# Redesigning a minibinder against an Imm26 family immunity protein

The target is an Imm26 family immunity protein from Gammaproteobacteria, or possibly one domain of it, and the binder is a 72-residue helical minibinder. All structures and binding effects described here are computed, and none is measured.

Target sequence: MKPLIKPEPGDLFYIPALNISDVNGFVLARYIEFIKPNLGYLIEVFDHFYTEPPEKKSDVDMSDRLFRPIFCSMRFSDIPKWKILFSDLDYDKSKSGYERISFAFDGSIWIGGVSKKVKSEQLINIEPSICWRMDHIVFRTIAHLKGLVQKK

Starting binder: QFKFLLKLLKGFDEPIRQFFMEVLENFEDMSPKKQLKVLATLLKQLIKYSDPYDKKKVKRVIKSLEEELKRN

In silico complex, binder last:
């Protein structure tokens, strides 16, 4: 029987990937917050590619994102694929710039937990408020590492 | 060819379908044949990361892309 594992805000976990040279490895992602009522788990994926697991949290590069933050479906069966490497007991969502993270809804923009009605033109370059499956996040990660999409 | 791509990707969830279209937009200056090659190459590399539920779907999409490439 597999144990039930729930991530905590600030947990760092790895996403398996391939880089532009087809080398197997991973990038790191951080769980930011569960967004009520039904938006899901907000995560950020960092752009540093690793071939070996970092041994200490101080070896982790969190300076830049690979792509803008997304909502993720973190079902129990999915989490064991993405092993939690480190936790951060002092994490607060302000470390991730939560107040500046934005998502597009129909007719609205969500910024840091606050929704505002906007014209559709203002939503063109904003991340859609769609929940990603973990395997599809791997697809997005690989495409970015290979330079197949524009960095946003 | 746009209709072909939309039909081919119809079985995927909305986030990943939009994402694959974004990949193809990045290569819109390429010929339609080359765009299909980019997508097929990407999917062949991604299949090992697919959930078992989706692997049949990914394999079917790859096969359809390869058949379309042979016709042209």
């Amino acid at each position: 029987m597999k144990p039930l594992i729930k991530p905590e805000p600030g947990d760092l976990f790895y996403i398996p990937a391939l880089n532009i040279s087809d080398v197997n490895g991973f990038v790191l992602a951080r769980y930011i917050e569960f967004i009520k009522p039904n938006l899901g788990y907000l995560i950020e994926v960092f752009d540093h590619f690793y071939t070996e697991p970092p041994e200490k949290k101080s070896d982790v590069d969190m300076s830049d994102r690979l792509f803008r933050p997304i909502f993720c479906s973190m079902r129990f069966s999915d989490i064991p694929k993405w092993k939690i490497l480190f936790s951060d007991l002092d994490y607060d969502k302000s470390k991730s710039g939560y107040e500046r993270i934005s998502f597009a809804f129909d007719g609205s923009i969500w910024i840091g937990g606050v929704s505002k009605k906007v014209k559709s033109e203002q939503l063109i370059n904003i991340e859609p408020s769609i929940c990603w499956r973990m395997d599809h996040i791997v697809f997005r990660t690989i495409a970015h590492l290979k330079g197949l999409v524009q960095k946003k | 060819q746009f209709k072909f791509l939309l039909k081919l990707l119809k079985g995927f969830d909305e986030p990943i379908r939009q994402f694959f279209m974004e990949v193809l937009e990045n290569f819109e200056d390429m010929s339609p044949k080359k765009q299909l090659k980019v997508l097929a190459t990407l999917l062949k590399q991604l299949i090992k990361y697919s959930d078992p539920y989706d692997k049949k779907k990914v394999k079917r999409v790859i096969k359809s892309l390869e058949e379309e490439l042979k016709r042209n």

The starting design rests its second and third helices against a target helix and the neighboring loops. From binder helix 2, Pro15, Ile16 and Phe19 cover a patch that includes target Trp132, His136 and Phe139. From helix 3, Leu46 meets target Phe139 and Ile142, while Tyr49 lies against target Pro16, Leu18, Val138 and Ile142. Binder Asn26, Phe27 and Leu42 gather around target Leu148, and binder Asp13 and Asp54 form salt bridges with target Arg133.

Each trial is built on and compared with the baseline, the best design up to that point. All replacements are in the binder.

## 1. E22L/Y49I

E22L/Y49I is predicted to destabilize the complex severely. Leucine cannot keep binder Glu22's salt bridge to target Lys152, and isoleucine probably covers less of the nonpolar patch beneath binder Tyr49. The variant cannot be placed reliably, so these explanations rest on the old contacts. The starting design remains the baseline.

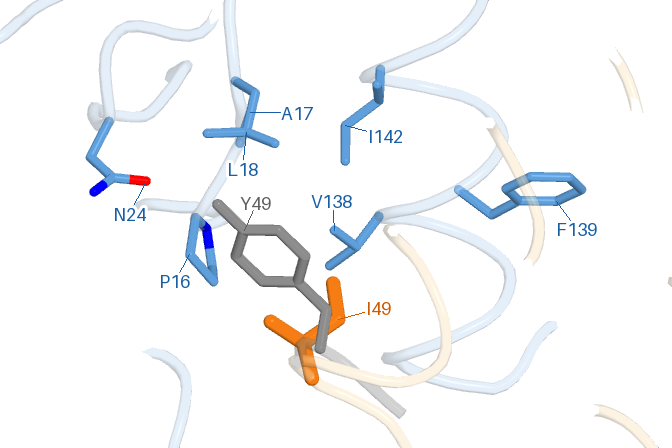
Y49I near target Pro16, Leu18, Val138 and Ile142, with the old side chain gray, the new one orange and target residues blue. Only one of the repeated predictions is pictured each time, with dashes for its possible hydrogen bonds; the discussion ignores those that don't recur across predictions.

## 2. N26D/L42A

With N26D/L42A, predicted binding is much weaker. In the baseline, both binder residues touch target Leu148, and Asn26 hydrogen-bonds to its backbone. Aspartate lacks the amide donor and alanine offers less nonpolar surface, so either could loosen this edge, though no dependable pose shows it.

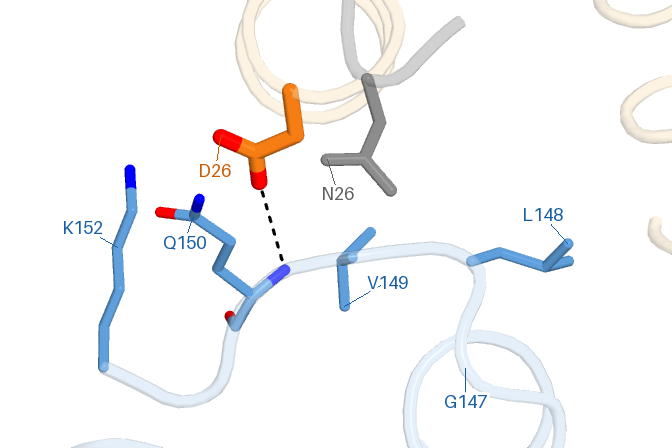
N26D beside target Leu148, Val149 and Gln150.

## 3. D13H/F27G

The D13H/F27G variant is far less likely to bind, by the model, and its placement is uncertain. Histidine removes the charge that pairs binder Asp13 with target Arg133. Glycine takes binder Phe27's ring away from target Leu148 and may also weaken helix 2.

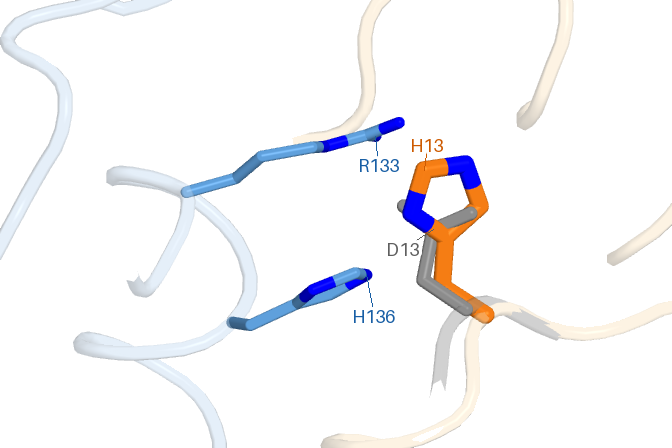
D13H with target Arg133 and His136.

## 4. D29G/S50A

D29G/S50A is predicted to stabilize the complex. Binder Ser50 only grazes target Asp135 and Phe139, whereas Ala50 settles against Phe139, plausibly because a methyl group suits the ring better than a hydroxyl does. Binder loop position 29 has no lasting target contact in either form, but could contribute through the fold. Although binder Asp13 loses its salt bridge to target Arg133, both replacements enter the baseline.

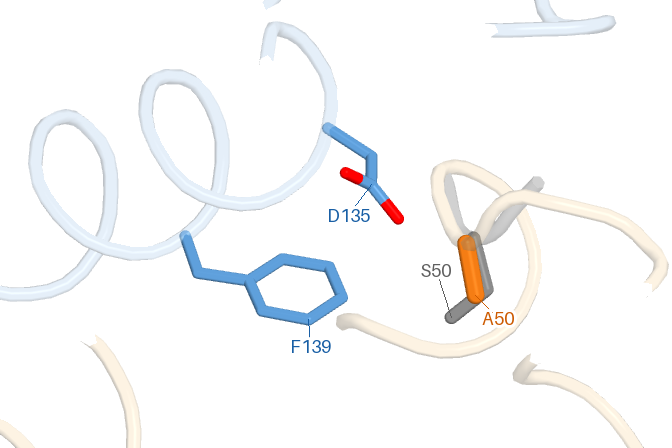
S50A next to target Asp135 and Phe139.

## 5. Q45E/D54E

Predicted binding drops sharply with Q45E/D54E. Binder Gln45 hydrogen-bonds to target Asp22 and Lys146, and Glu45 loses these bonds, perhaps because one carboxylate avoids another. Binder Glu54 preserves the links to target Arg133 and His136, which makes position 45 the likelier cause. Nearby, binder Leu46 also parts from target Ile142.

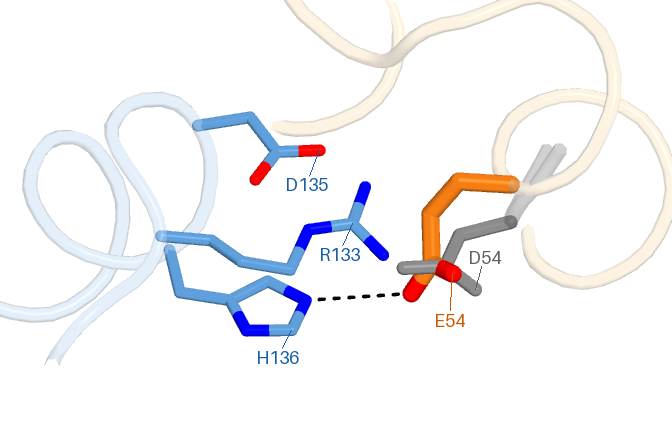
D54E among target Arg133, Asp135 and His136.

## 6. L46K/D51L

L46K/D51L makes the design much less likely to bind, by the model. Lysine puts a charge where binder Leu46 meets the nonpolar target residues Phe139 and Ile142, probably a costly burial. Binder Asp51 bonds to target Asp135 through its backbone, which leucine could in principle still do, but no reliable arrangement emerges to check.

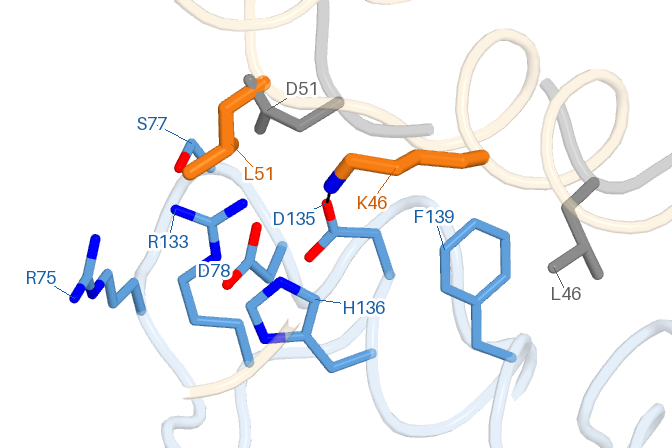
D51L and L46K near target Asp78, Arg133, Asp135 and Phe139.

## 7. L46D/D51Y

A large destabilization is predicted for L46D/D51Y, with no trustworthy pose. Binder position 46 now carries a negative charge toward target Phe139 and Ile142. That both signs fare badly suggests a need for a nonpolar side chain, although position 51 also changes each time.

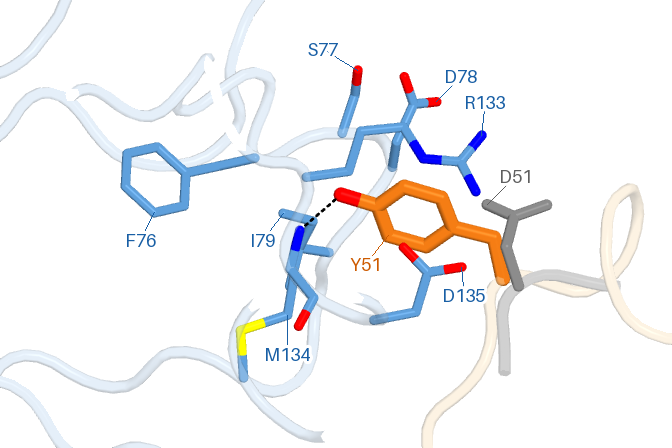
D51Y beside target Asp78, Ile79, Arg133 and Asp135.

## 8. N26A/L46Q/D54S

For N26A/L46Q/D54S, predicted binding is far weaker. The binder shifts, and its Gln46 hydrogen-bonds to target Asp135 while leaving Ile142. Binder Ala26 gives up the bond to target Leu148's backbone, and binder Ser54 holds target Arg133 by a hydrogen bond in place of a salt bridge. Binder Gln45 loses its polar partners too, so the new bonds appear to be poor compensation.

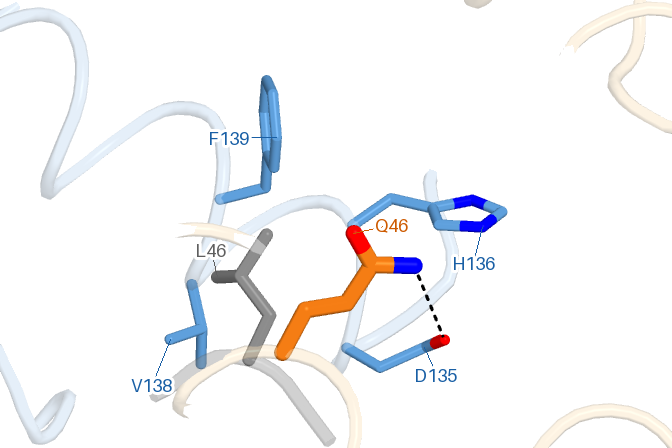
L46Q with target Asp135, Val138 and Phe139, the old binder overlaid on the new pose.

## 9. Y49W/D51Y

Y49W/D51Y is predicted to destabilize the complex greatly. Despite its size, binder Trp49 keeps only target Pro16 and Val138, losing Leu18 and Ile142. Binder Tyr51 reaches target Asp78, Ile79 and Arg133 but drops the backbone bond to Asp135. The larger rings may unseat helix 3, since binder Gln45's hydrogen bonds also disappear.

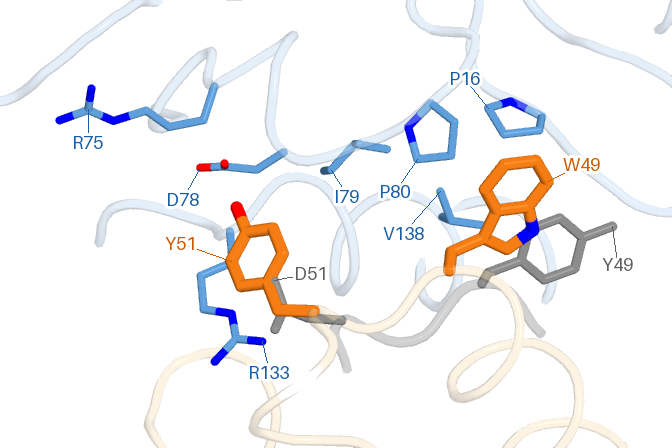
Y49W and D51Y near target Pro16, Asp78, Ile79, Arg133 and Val138.

## 10. I16Y/D51E

By the model, I16Y/D51E is much less likely to bind. Binder Tyr16 touches target His136 and Phe139, as isoleucine does. Binder Glu51 gains a salt bridge to target Lys81 but sits near both target Asp78 and Asp135, and binder Asp54 loses its bond to target His136. Charge repulsion or a poorly accommodated tyrosine hydroxyl might contribute, but the contacts do not clearly explain so large a drop.

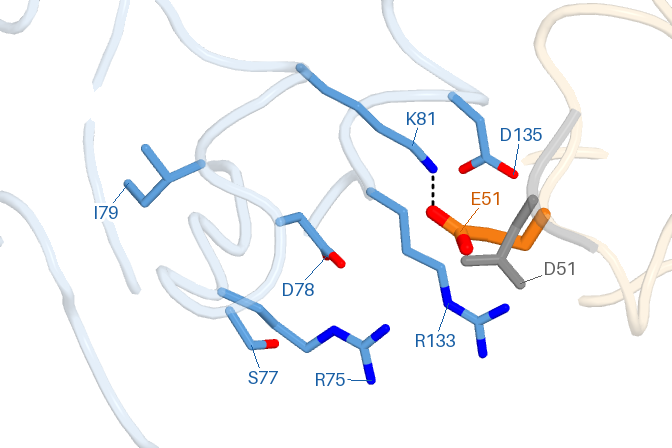
D51E among target Asp78, Lys81, Arg133 and Asp135.

## 11. F27H/Y49Q/P52V

Much weaker binding is predicted for F27H/Y49Q/P52V, and the model finds no convincing placement. In the baseline, binder Phe27 and Pro52 only brush the target, while Tyr49 spans a broad nonpolar patch. Trading that ring for a flexible amide is the most evident liability, though the other replacements could disturb the fold.

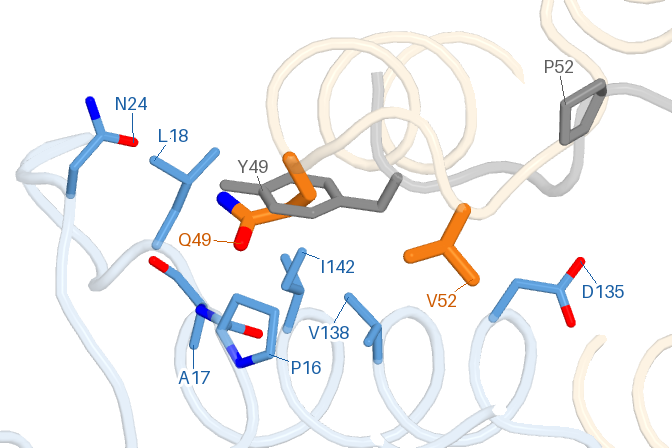
Y49Q and P52V near target Pro16, Leu18, Asp135, Val138 and Ile142.

## 12. P15S/N26K/D54E

P15S/N26K/D54E is predicted to stabilize the complex substantially. Binder Ser15 stays against target Trp132 and adds hydrogen bonds, unavailable to the proline, with target His136 and the Arg133 backbone. Binder Lys26 gives up the backbone bond to target Leu148 but stretches along Leu148, Val149 and Gln150. Binder Glu54 keeps aspartate's partners, and binder Asp13 regains target Arg133.

The serine's bonds are an attractive explanation, though no replacement is tested alone. Glu54's presence here also supports suspecting Q45E in trial 5. All three replacements join the baseline.

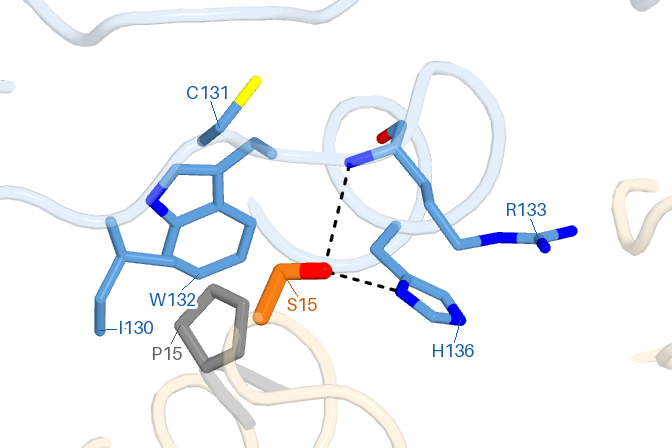
P15S beside target Trp132, Arg133 and His136.

## 13. I16K/A50G

With I16K/A50G, the design becomes far less likely to bind, by the model. Both binder positions touch target Phe139 in the baseline. Lysine brings a charge to that ring and glycine removes a methyl group, so lost nonpolar contact is a reasonable inference, although the new pose is unreliable.

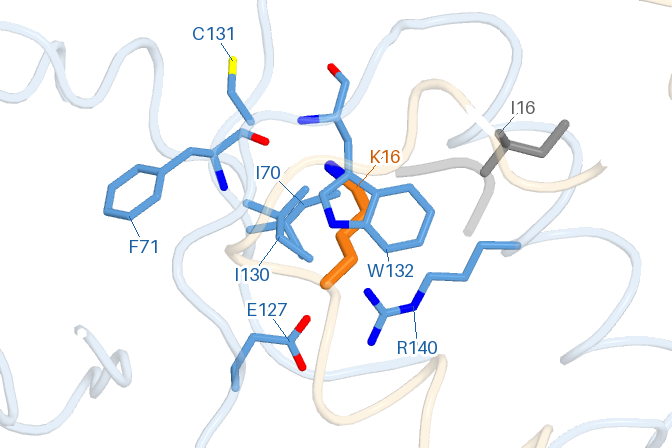
I16K overlaid on the baseline pose, with target Ile130, Trp132 and Arg140.

## 14. E14M/E22Y/A50K

Predicted binding weakens greatly with E14M/E22Y/A50K, and no clear pose results. Tyrosine cannot keep the salt bridge that binder Glu22 now makes with target Arg140, and lysine may crowd the space binder Ala50 occupies beside target Phe139. The effect of methionine at binder position 14, next to target Ile130, cannot be separated out.

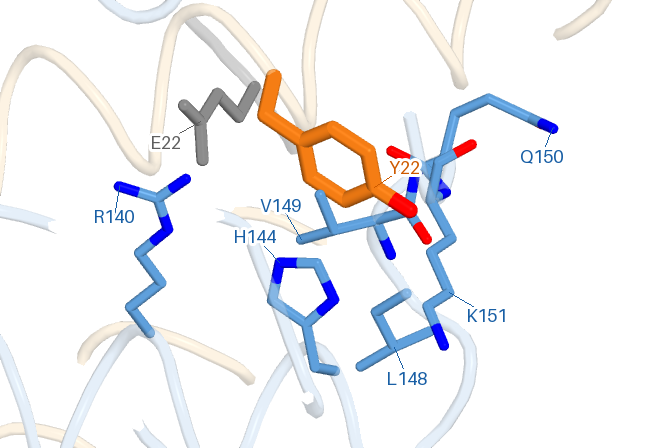
E22Y overlaid on the baseline pose, near target Arg140, His144 and Val149.

## 15. I16Q/E22W/V23W

I16Q/E22W/V23W is predicted to be strongly destabilizing. Glutamine makes binder position 16 polar beside target Phe139. The adjacent tryptophans remove the salt bridge to target Arg140 and add bulk where binder Val23 meets target Val149. Crowding is plausible, but the placement is too uncertain to confirm it.

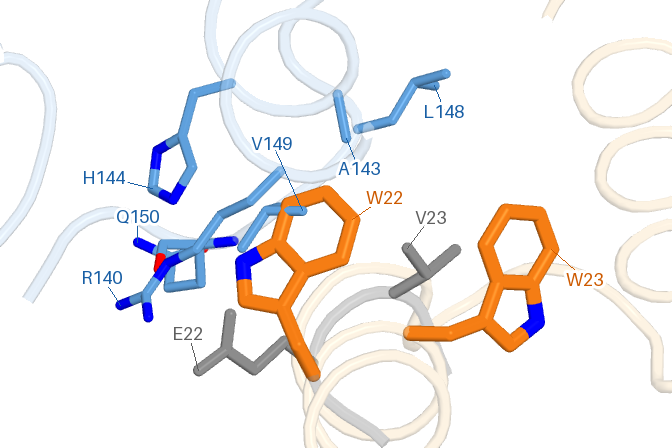
E22W and V23W overlaid on the baseline pose, near target Arg140, Ala143, Leu148 and Val149.

## 16. Q18T/V38I

Q18T/V38I leaves predicted binding essentially unchanged. Binder Thr18 touches target Ile130 and Trp132 just as glutamine does, and binder position 38 makes no consistent target contact either way. Target Arg133 exchanges binder Asp13 for Asp51 as a partner, perhaps an even trade. Neither replacement is carried forward.

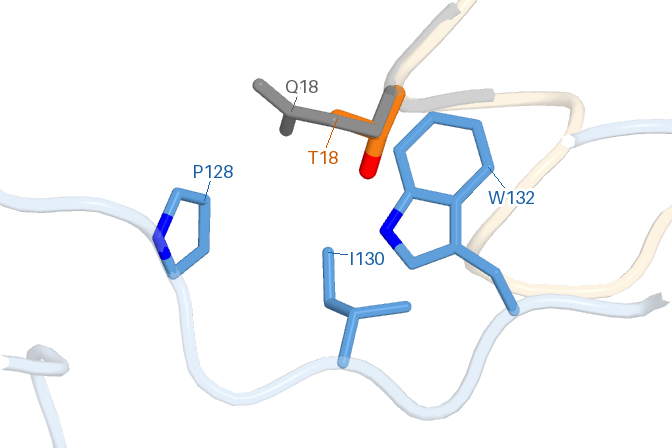
Q18T with target Pro128, Ile130 and Trp132.

## 17. I16F/A40L

Predicted binding is stronger with I16F/A40L. Binder Phe16 keeps contact with target His136 and Phe139 and adds a backbone hydrogen bond to His136, while binder Asp51 gains a salt bridge to target Arg133. A nonpolar ring may suit these aromatic neighbors; the tyrosine of trial 10 differs by a hydroxyl and comes with D51E on another baseline. Binder Leu40 has no persistent target contact but might support helix 3. The baseline takes both replacements.

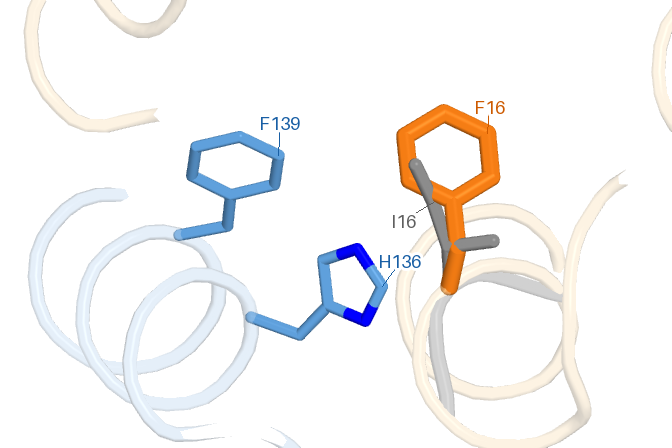
I16F against target His136 and Phe139.

## 18. S15H/L46F/Y49W

The model rates S15H/L46F/Y49W far less likely to bind and cannot position it with confidence. Each replacement enlarges a binder side chain already in contact with the target. Histidine probably cannot reproduce binder Ser15's close hydrogen bonds, and the bigger groups at 46 and 49 may compete for room around target Ile142.

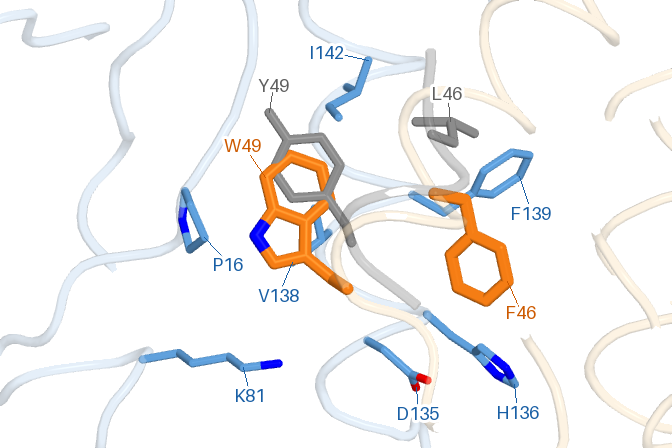
Y49W and L46F near target Pro16, Val138, Phe139 and Ile142.

## 19. D13E/S15E/E25W

D13E/S15E/E25W is predicted to destabilize the complex heavily, leaving its arrangement uncertain. Glutamate lacks the hydroxyl with which binder Ser15 can donate a bond to the target backbone, and the longer acid at 13 may misalign with target Arg133 and His136. Tryptophan also removes binder Glu25's salt bridge to target Lys152.

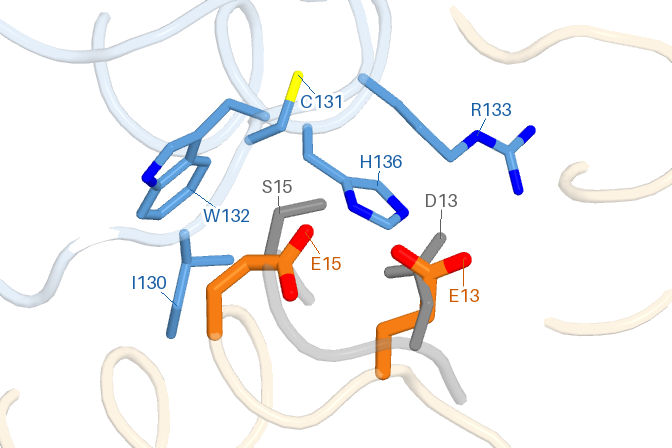
S15E and D13E beside target Trp132, Arg133 and His136.

## What the predictions favor

The best design is the baseline from trial 17, carrying P15S/I16F/N26K/D29G/A40L/S50A/D54E. Its interface is modelled with confidence, and its predicted binding is much stronger than that of the starting design.

Final binder: QFKFLLKLLKGFDESFRQFFMEVLEKFEGMSPKKQLKVLLTLLKQLIKYADPYEKKKVKRVIKSLEEELKRN

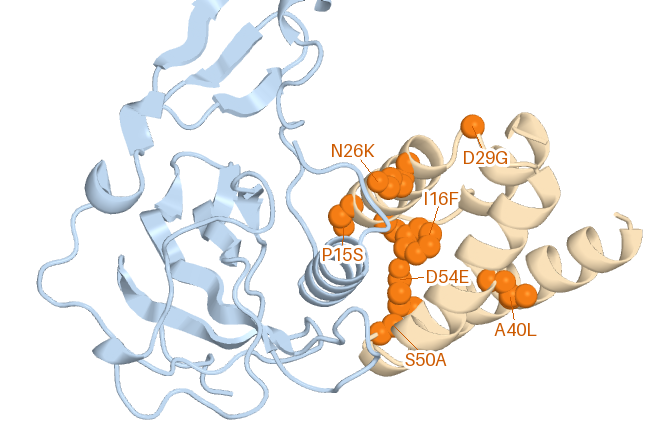
The whole final complex, with the target pale blue, the binder pale orange and side chains that differ from the start shown as orange spheres.

Because every trial combines replacements, preferences at single positions remain inferences. The predictions favor nonpolar cover for target Phe139, supplied by binder Phe16, Phe19, Leu46 and a small Ala50. Alongside, binder Tyr49 spans target Pro16, Leu18, Val138 and Ile142, and every variant replacing it or Leu46 has much weaker predicted binding. Binder Phe27, Leu42 and the long side chain of Lys26 enclose target Leu148.

Around this core, the predictions favor closely fitted polar groups. These are a small hydrogen-bonding serine at binder position 15, acids at 13, 51 and 54 near target Arg133 and His136, and glutamates at 22 and 25 for target Arg140 and Lys152. A neutral amide at binder position 45 suits target Asp22 and Lys146.

The changes to avoid, by these predictions, are charged or polar side chains at binder positions 16 and 46, an acid at 45, loss of the acid at 22, and extra bulk at 15, 49, 50 or 51.